# Side-chain substitutions in a minibinder for a RidA family protein

The target was a RidA family protein: MAITLVNPDGLPKIDVYRQVAVATGTKLVFIAGQVAWDAEGATVGEGDLAAQVEQCYLNIATALAEVGGSFDDVAKLNVHVVDWTPDKMPQLLEGIGRASAKLGGVTPAPPATLLGVAALDIPDHLVEIEAIAILN

The starting design was a 91-residue minibinder: DNPDDLRVAVLDFEVDGRRARIVAVVISPDTPMVLGWDLDRQRPLSFDEVESLGGNHFRIEFRFADGDRYRLDLDATNPDPDAFRFEVFRR

Co-folded model of the target and the binder:
């Protein structure tokens, strides 16, 4: 058992992520922030935040698979959205849900940080997601 | 893993004079992913339980920050999430 997710009684219980992840393992895996591009570097889901969130999750899954992991091994997510407003929450959750469906129906909800940013590497990219995982 | 089974609903309601929003991502047949907000106090809702009642009917138990407890019964049988029906009860 590599990761235990905890919601302490003294904090709100949020369904889409847990407040704390306690991780035990022998290898720390740091995954570069993923933007919504394919293997050729072409933008996937231009103008579509939900599609871009989905692609970022799938790219993280690709990176994990390369080192023998899966989303079950993710201990922390950092989510950066260009010009974040609360009105974008449905699109963010839609993208996560689409990725969860493609990745086997259950994506763990590790602790997450959500930030609005002014810009990413190019204007086409609306979201960047960084993951930290642990393996044995 | 069928994209046609995924529906995102924004459930805006008022209960006991409190305005709230719950965003529900319904991925049939799984229980929905939910996130909620007290619109008046700008605080998150806490979720105690999210369960399937079968047939795309779900029960979402939540609390406002002051601890008052409520239940939302969601009827997600309509293919259009904008036409989902729901009722909110104090517990």
């Amino acid at each position: 058992m590599a990761i235990t997710l905890v919601n302490p009684d003294g904090l709100p219980k949020i369904d889409v992520y847990r407040q704390v992840a306690v991780a035990t393992g022998t290898k720390l895996v740091f995954i570069a922030g993923q933007v919504a591009w394919d293997a050729e570097g072409a933008t996937v889901g231009e103008g579509d935040l939900a599609a871009q969130v989905e692609q970022c999750y799938l790219n993280i899954a690709t990176a994990l698979a390369e080192v023998g992991g899966s989303f079950d091994d993710v201990a922390k997510l950092n989510v950066h959205v260009v010009d974040w407003t609360p009105d974008k929450m449905p699109q963010l959750l839609e993208g996560i849900g689409r990725a969860s469906a493609k990745l086997g129906g259950v994506t763990p909800a590790p602790p997450a940080t959500l930030l609005g940013v002014a810009a990413l590497d190019i204007p086409d990219h609306l979201v960047e997601i960084e993951a930290i995982a642990i393996l044995n | 893993d069928n994209p046609d089974d995924l529906r995102v609903a924004v459930l805006d309601f008022e209960v006991d004079g409190r305005r709230a929003r719950i965003v529900a991502v319904v991925i049939s047949p799984d229980t929905p992913m939910v996130l909620g907000w007290d619109l008046d106090r700008q605080r998150p809702l806490s979720f105690d339980e999210v369960e399937s009642l079968g047939g795309n009917h779900f029960r979402i138990e939540f609390r406002f920050a002051d601890g008052d407890r409520y239940r939302l019964d969601l009827d997600a049988t309509n293919p259009d999430p904008d036409a989902f029906r729901f009722e909110v009860f104090r517990r």

All structures and binding changes described here were computed predictions, not laboratory measurements.

The binder laid its sheet against a helical face of the target. Binder residues Leu6, Val8, Val10, Val23, Val25, Ile27, Met33 and Leu35 covered the target stretch from Met89 to Arg98. Alongside, the binder held a target loop: Val34 hydrogen-bonded through its backbone to target Asp15, Ser46 and Phe47 bonded to the backbone of target Lys13, and Pro44 rested against target Pro12 and Ile14.

Each mutant was built on, and compared with, the best design so far, called the reference. All substitutions were in the binder.

## p.Val10Thr and p.Met33Leu

Val10, on strand 1, touched target Pro90, and Met33, on strand 3, touched target Ile96. Together, p.Val10Thr and p.Met33Leu were a predicted loss for binding and were dropped. The mutant could not be placed reliably on the target, so its contacts offered no explanation.

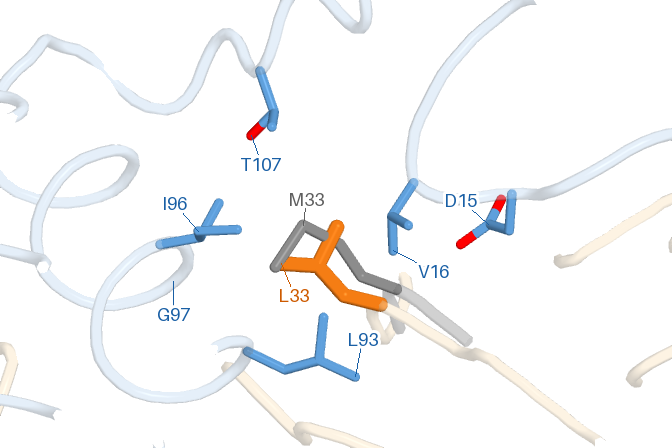
The p.Met33Leu site, with the old side chain gray, the new one orange, and target residues including Val16, Ile96 and Thr107 blue. These views use one predicted model apiece and draw its polar contacts as dashes; the text follows the consensus of the predictions, so the two can differ.

## p.Asp30Gln

Loop residue Asp30 only grazed target Gly105. With p.Asp30Gln, the modelled complex was about as stable as before, and the reference stood. Glutamine made the same marginal contact, suggesting that the charge mattered little.

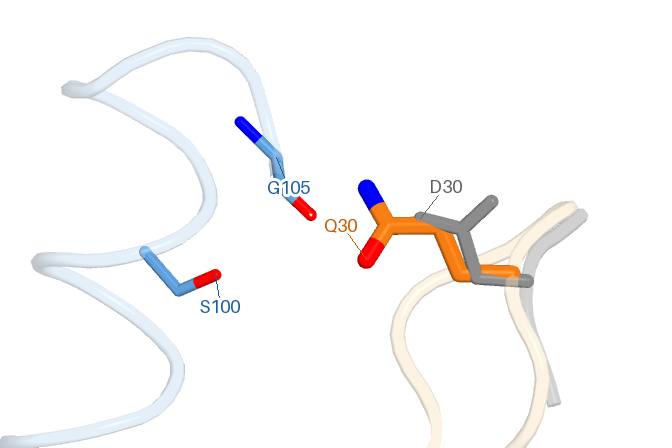
The p.Asp30Gln site with target Ser100 and Gly105.

## p.Asp30Met

The same aspartate beside target Gly105 next became methionine. The complex was predicted to hold much as before, so Asp30 stayed. Methionine settled against target Gly105 and Val106, but extra contact at this rim apparently added little.

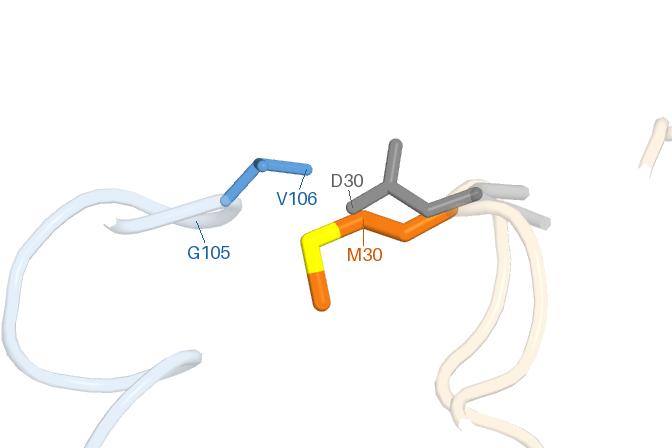
The p.Asp30Met site with target Gly105 and Val106.

## p.Asp1Val and p.Phe47Val

Terminal Asp1 brushed target Lys102, while Phe47, on strand 5, paired backbones with target Lys13. Introducing p.Asp1Val and p.Phe47Val roughly conserved the predicted affinity, and neither was kept. Val1 met target Ala101, and Val47 touched target Asp15 as binder Val34 lost its packing there. The Lys13 bond survived, probably because it required no particular side chain.

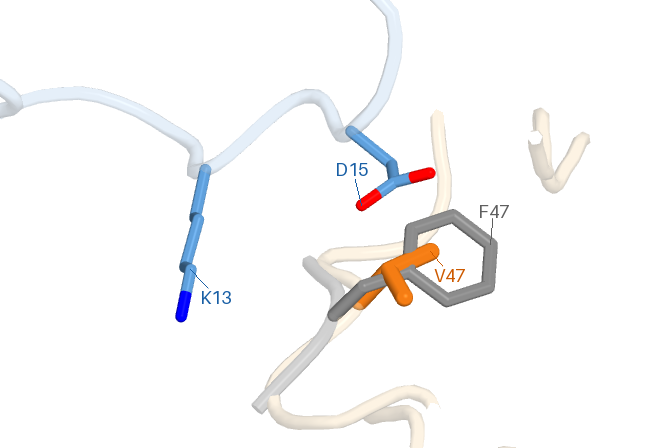
The p.Phe47Val site with target Lys13 and Asp15.

## p.Asp1Ser and p.Leu6Val

In the binder's opening loop, Asp1 lay at the edge of target Lys102, and Leu6 covered target Gly97 and Arg98. With p.Asp1Ser and p.Leu6Val, predicted engagement was enhanced, and this mutant became the reference.

Val6 kept the leucine's partners and Ser1 reached target Ala101. Binder Pro3 also gained contact with target Ala101 and Lys102, and binder Leu35 with target Val16. The smaller side chains may have let the loop sit closer, although neither substitution was tested alone.

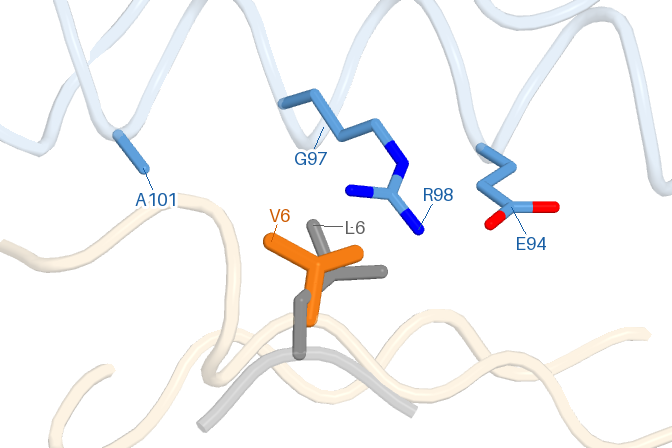
The p.Leu6Val site with target Glu94, Gly97, Arg98 and Ala101.

## p.Asp4Ile

Asp4, in the same loop, had no persistent target partner. The p.Asp4Ile mutant was predicted to associate less readily than the reference and was set aside. Isoleucine found no partner either, while binder Ser1 and Pro3 lost their respective contacts with target Ala101 and Lys102. Aspartate may have helped to position the loop.

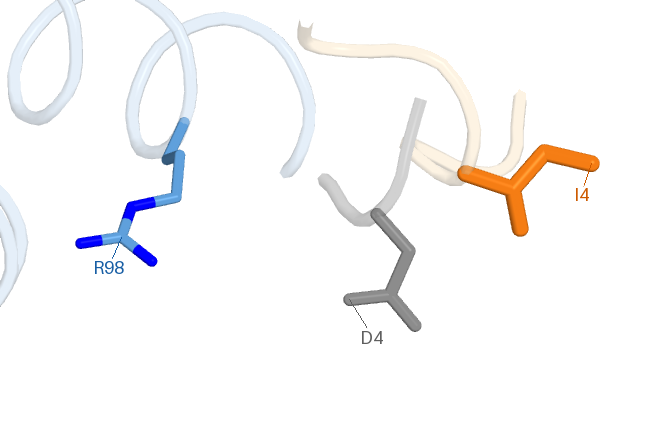
The p.Asp4Ile site with target Arg98.

## p.Val34Arg

Val34, on strand 3, lay against target Asp15 and bonded to it through the backbone. The p.Val34Arg substitution was a computed loss for binding, so valine remained. Arginine added a salt bridge to Asp15, but binder Ser46 and Phe47 lost their hydrogen bonds to target Lys13. The charge pair apparently did not repay that disturbance.

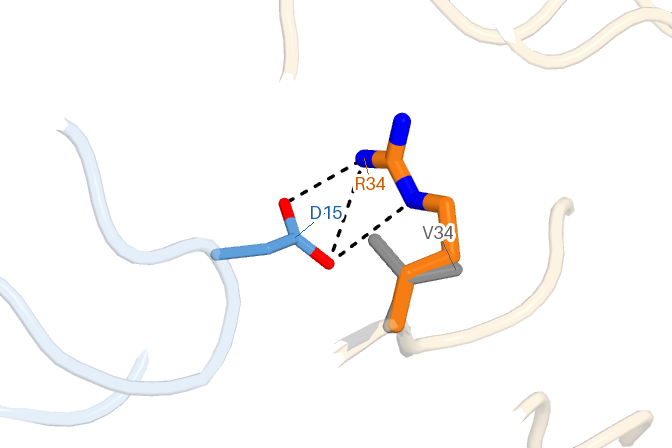
The p.Val34Arg site with target Asp15.

## p.Val23Ile

Val23, on strand 2, faced target Pro90 and Leu93. Once the binder acquired p.Val23Ile, the modelled complex was more stable, and the substitution was carried forward. Isoleucine also reached target Met89, and binder Asp4 formed a salt bridge with target Arg98. The extra carbon probably filled the hydrophobic patch more completely.

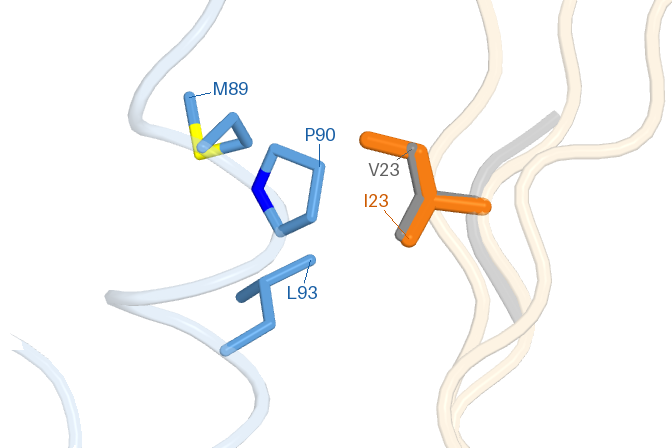
The p.Val23Ile site with target Met89, Pro90 and Leu93.

## p.Thr31Arg

Thr31, on strand 3, made no lasting contact with the target. Owing to p.Thr31Arg, the predicted complex strengthened, giving a new reference. Arginine formed a salt bridge with target Asp15, though it also approached the like-charged target Arg18, and the bridge from binder Asp4 to target Arg98 disappeared. A long polar side chain plausibly helped by reaching partners that threonine could not.

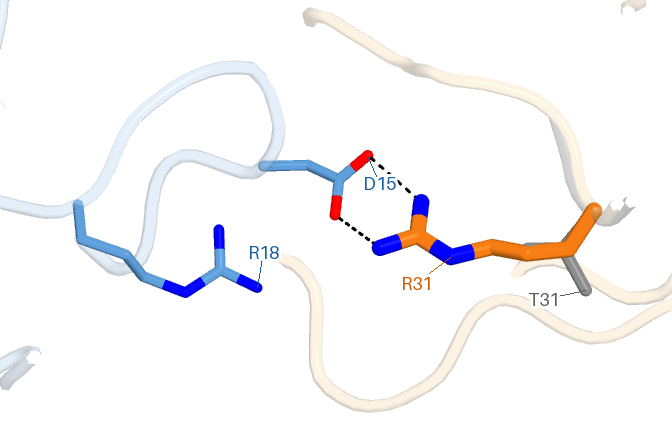
The p.Thr31Arg site with target Asp15 and Arg18.

## p.Val8Gln

Val8, on strand 1, sat against target Pro90 and Glu94. Introducing p.Val8Gln compromised the predicted affinity, and valine was retained. Glutamine kept both partners and binder Met33 gained target Val16, so the contacts did not explain the decline. Partly burying a flexible, polar amide may have been costly.

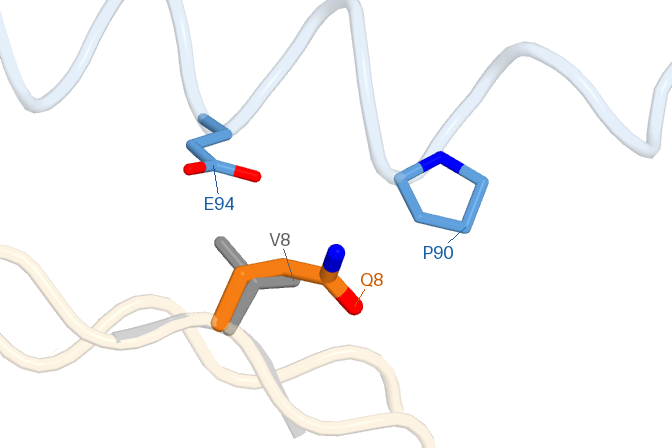
The p.Val8Gln site with target Pro90 and Glu94.

## p.Ile22Phe and p.Met33Val

Ile22, on strand 2, had no regular target contact, whereas Met33 leaned on target Ile96. When the binder took on p.Ile22Phe and p.Met33Val, modelled engagement was impaired, and both were discarded. Phe22 found no partner, Val33 touched target Val16 instead of Ile96, and binder Ile27 lost contact with target Ala101. Methionine's unbranched reach may have suited this gap, but the phenylalanine could also have been responsible.

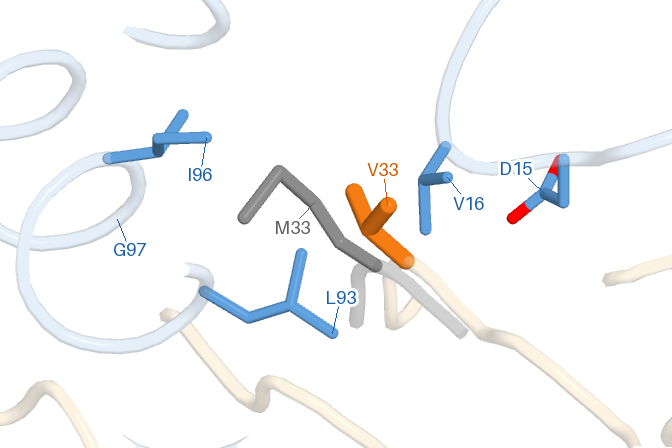
The p.Met33Val site with target residues including Val16, Leu93 and Ile96.

## p.Val6Asp and p.Ser46Asp

Val6 covered target Gly97 and Arg98, while Ser46, on strand 5, touched target Lys13 and bonded to its backbone. The mutant carrying p.Val6Asp and p.Ser46Asp was predicted to associate far less readily than the reference and was rejected.

Asp6 added a hydrogen bond to the Arg98 backbone, and Asp46 kept the Lys13 bond but lost the packing. Binder Pro3 came away from target Ala101 and Lys102, and binder Val8 from target Pro90. Stripping water from a carboxylate is expensive, which may have outweighed any attraction to the basic neighbours at either site.

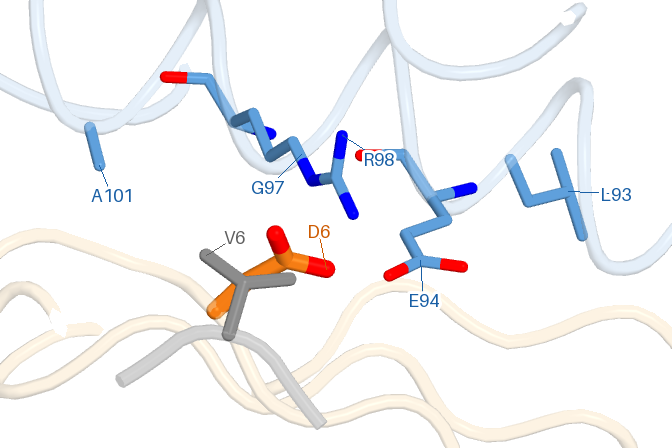
The p.Val6Asp site with target residues including Glu94, Gly97 and Arg98.

## p.Gly55Asn

Gly55 lay in a loop away from the target. The p.Gly55Asn substitution was computed to be essentially binding-neutral and was not adopted. Asparagine likewise made no steady contact, presumably being too distant to matter.

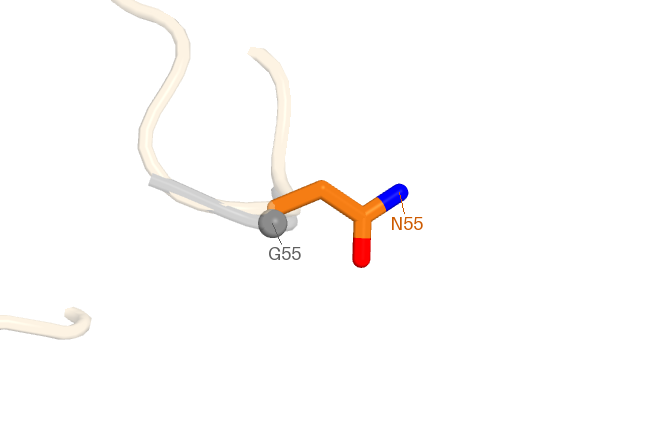
The p.Gly55Asn site, with no target residue near enough to be drawn.

## p.Ile23Tyr

Ile23 contacted target Met89, Pro90 and Leu93. With p.Ile23Tyr, the complex was expected to be about as stable as before, and isoleucine stayed. Tyrosine covered the same residues, while binder Leu35 lost contact with Leu93. The patch seemed to accept a ring without rewarding the added bulk.

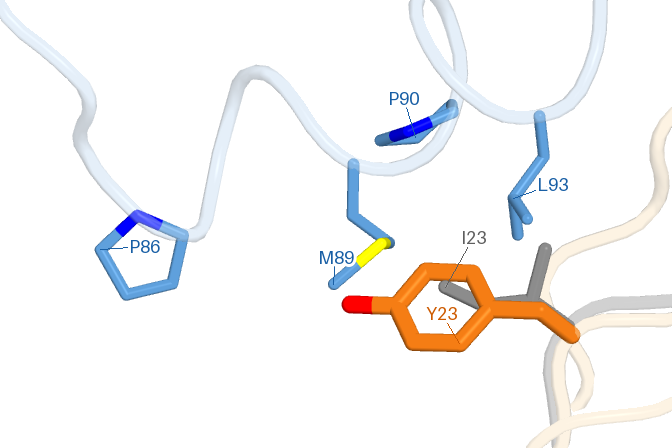
The p.Ile23Tyr site with target Pro86, Met89, Pro90 and Leu93.

## p.Pro32Val

Pro32, on strand 3, only skimmed target Asp15. Following p.Pro32Val, the modelled complex strengthened, and the mutant became the reference.

Valine's own contact was just as slight. Elsewhere, binder Ser1 paired backbones with target Ala101, and binder Pro3 gained packing and a backbone hydrogen bond with target Arg98. Binder Arg31 left both target Asp15 and the repulsive target Arg18, so its salt bridge appeared dispensable. Removing proline may have relaxed the strand and let the binder settle differently.

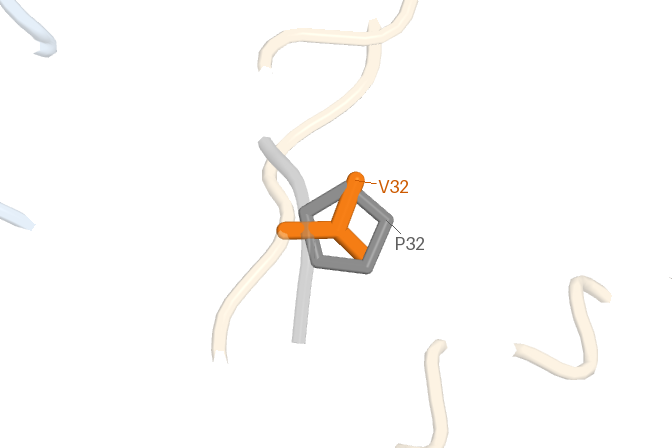
The p.Pro32Val site, with no target residue close enough to be shown.

## p.Val34Ile and p.Val50Glu

Val34 on strand 3 and Val50 on strand 5 both touched target Asp15. Introduced together, p.Val34Ile and p.Val50Glu lowered the predicted affinity and were not kept. Ile34 preserved the valine's contacts, whereas Glu50 brought a negative charge beside Asp15. Repulsion was the likelier cause, though the two effects were not separated.

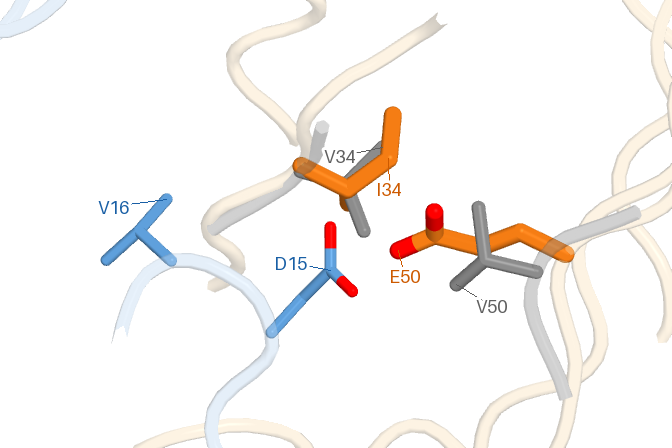
The p.Val34Ile and p.Val50Glu sites with target Asp15 and Val16.

## p.Val10Ala

In this reference, Val10 on strand 1 scarcely reached target Pro90. With p.Val10Ala, predicted engagement was broadly preserved, and the reference was unchanged. Alanine made no steady contact, and binder Met33 lost touch with target Thr107, suggesting that both contacts were peripheral.

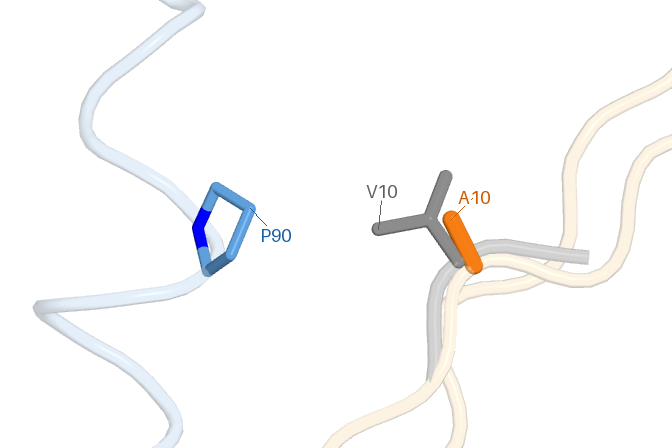
The p.Val10Ala site with target Pro90.

## The resulting design and the target's preferences

The best design combined p.Asp1Ser, p.Leu6Val, p.Val23Ile, p.Thr31Arg and p.Pro32Val. Its interface was modelled with confidence, and its predicted binding was far better than that of the start.

Its sequence was: SNPDDVRVAVLDFEVDGRRARIIAVVISPDRVMVLGWDLDRQRPLSFDEVESLGGNHFRIEFRFADGDRYRLDLDATNPDPDAFRFEVFRR

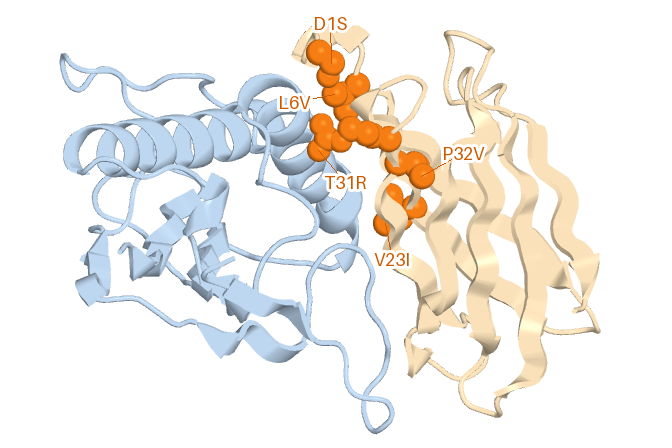
The whole final complex, with the target pale blue, the binder pale orange and side chains that differ from the start as orange spheres.

Against the target's helical face, the predictions favored a nonpolar binder surface: compact valines at positions 6, 8 and 25, supported by Ile27, Met33 and Leu35, with a residue at 23 large enough to reach target Met89. They also favored a closely fitted opening loop, in which binder Ser1, Pro3 and Asp4 engaged target Arg98 and Ala101 between them. On strand 3 they preferred valine to proline at 32, and the long, polar arginine at 31, which ended up hydrogen-bonded to target Ser100 and Thr107.

At the target's loop, the predictions favored keeping the hydrogen bonds from binder Ser46 and Phe47 to target Lys13, and from binder Val34 to target Asp15. Binder positions 10, 30 and 55 tolerated the single substitutions tried. Changes to avoid were isoleucine at 4, glutamine at 8 and arginine at 34. On the less certain evidence of paired substitutions, so were branched replacements for Met33 and acidic side chains at 6, 46 or 50.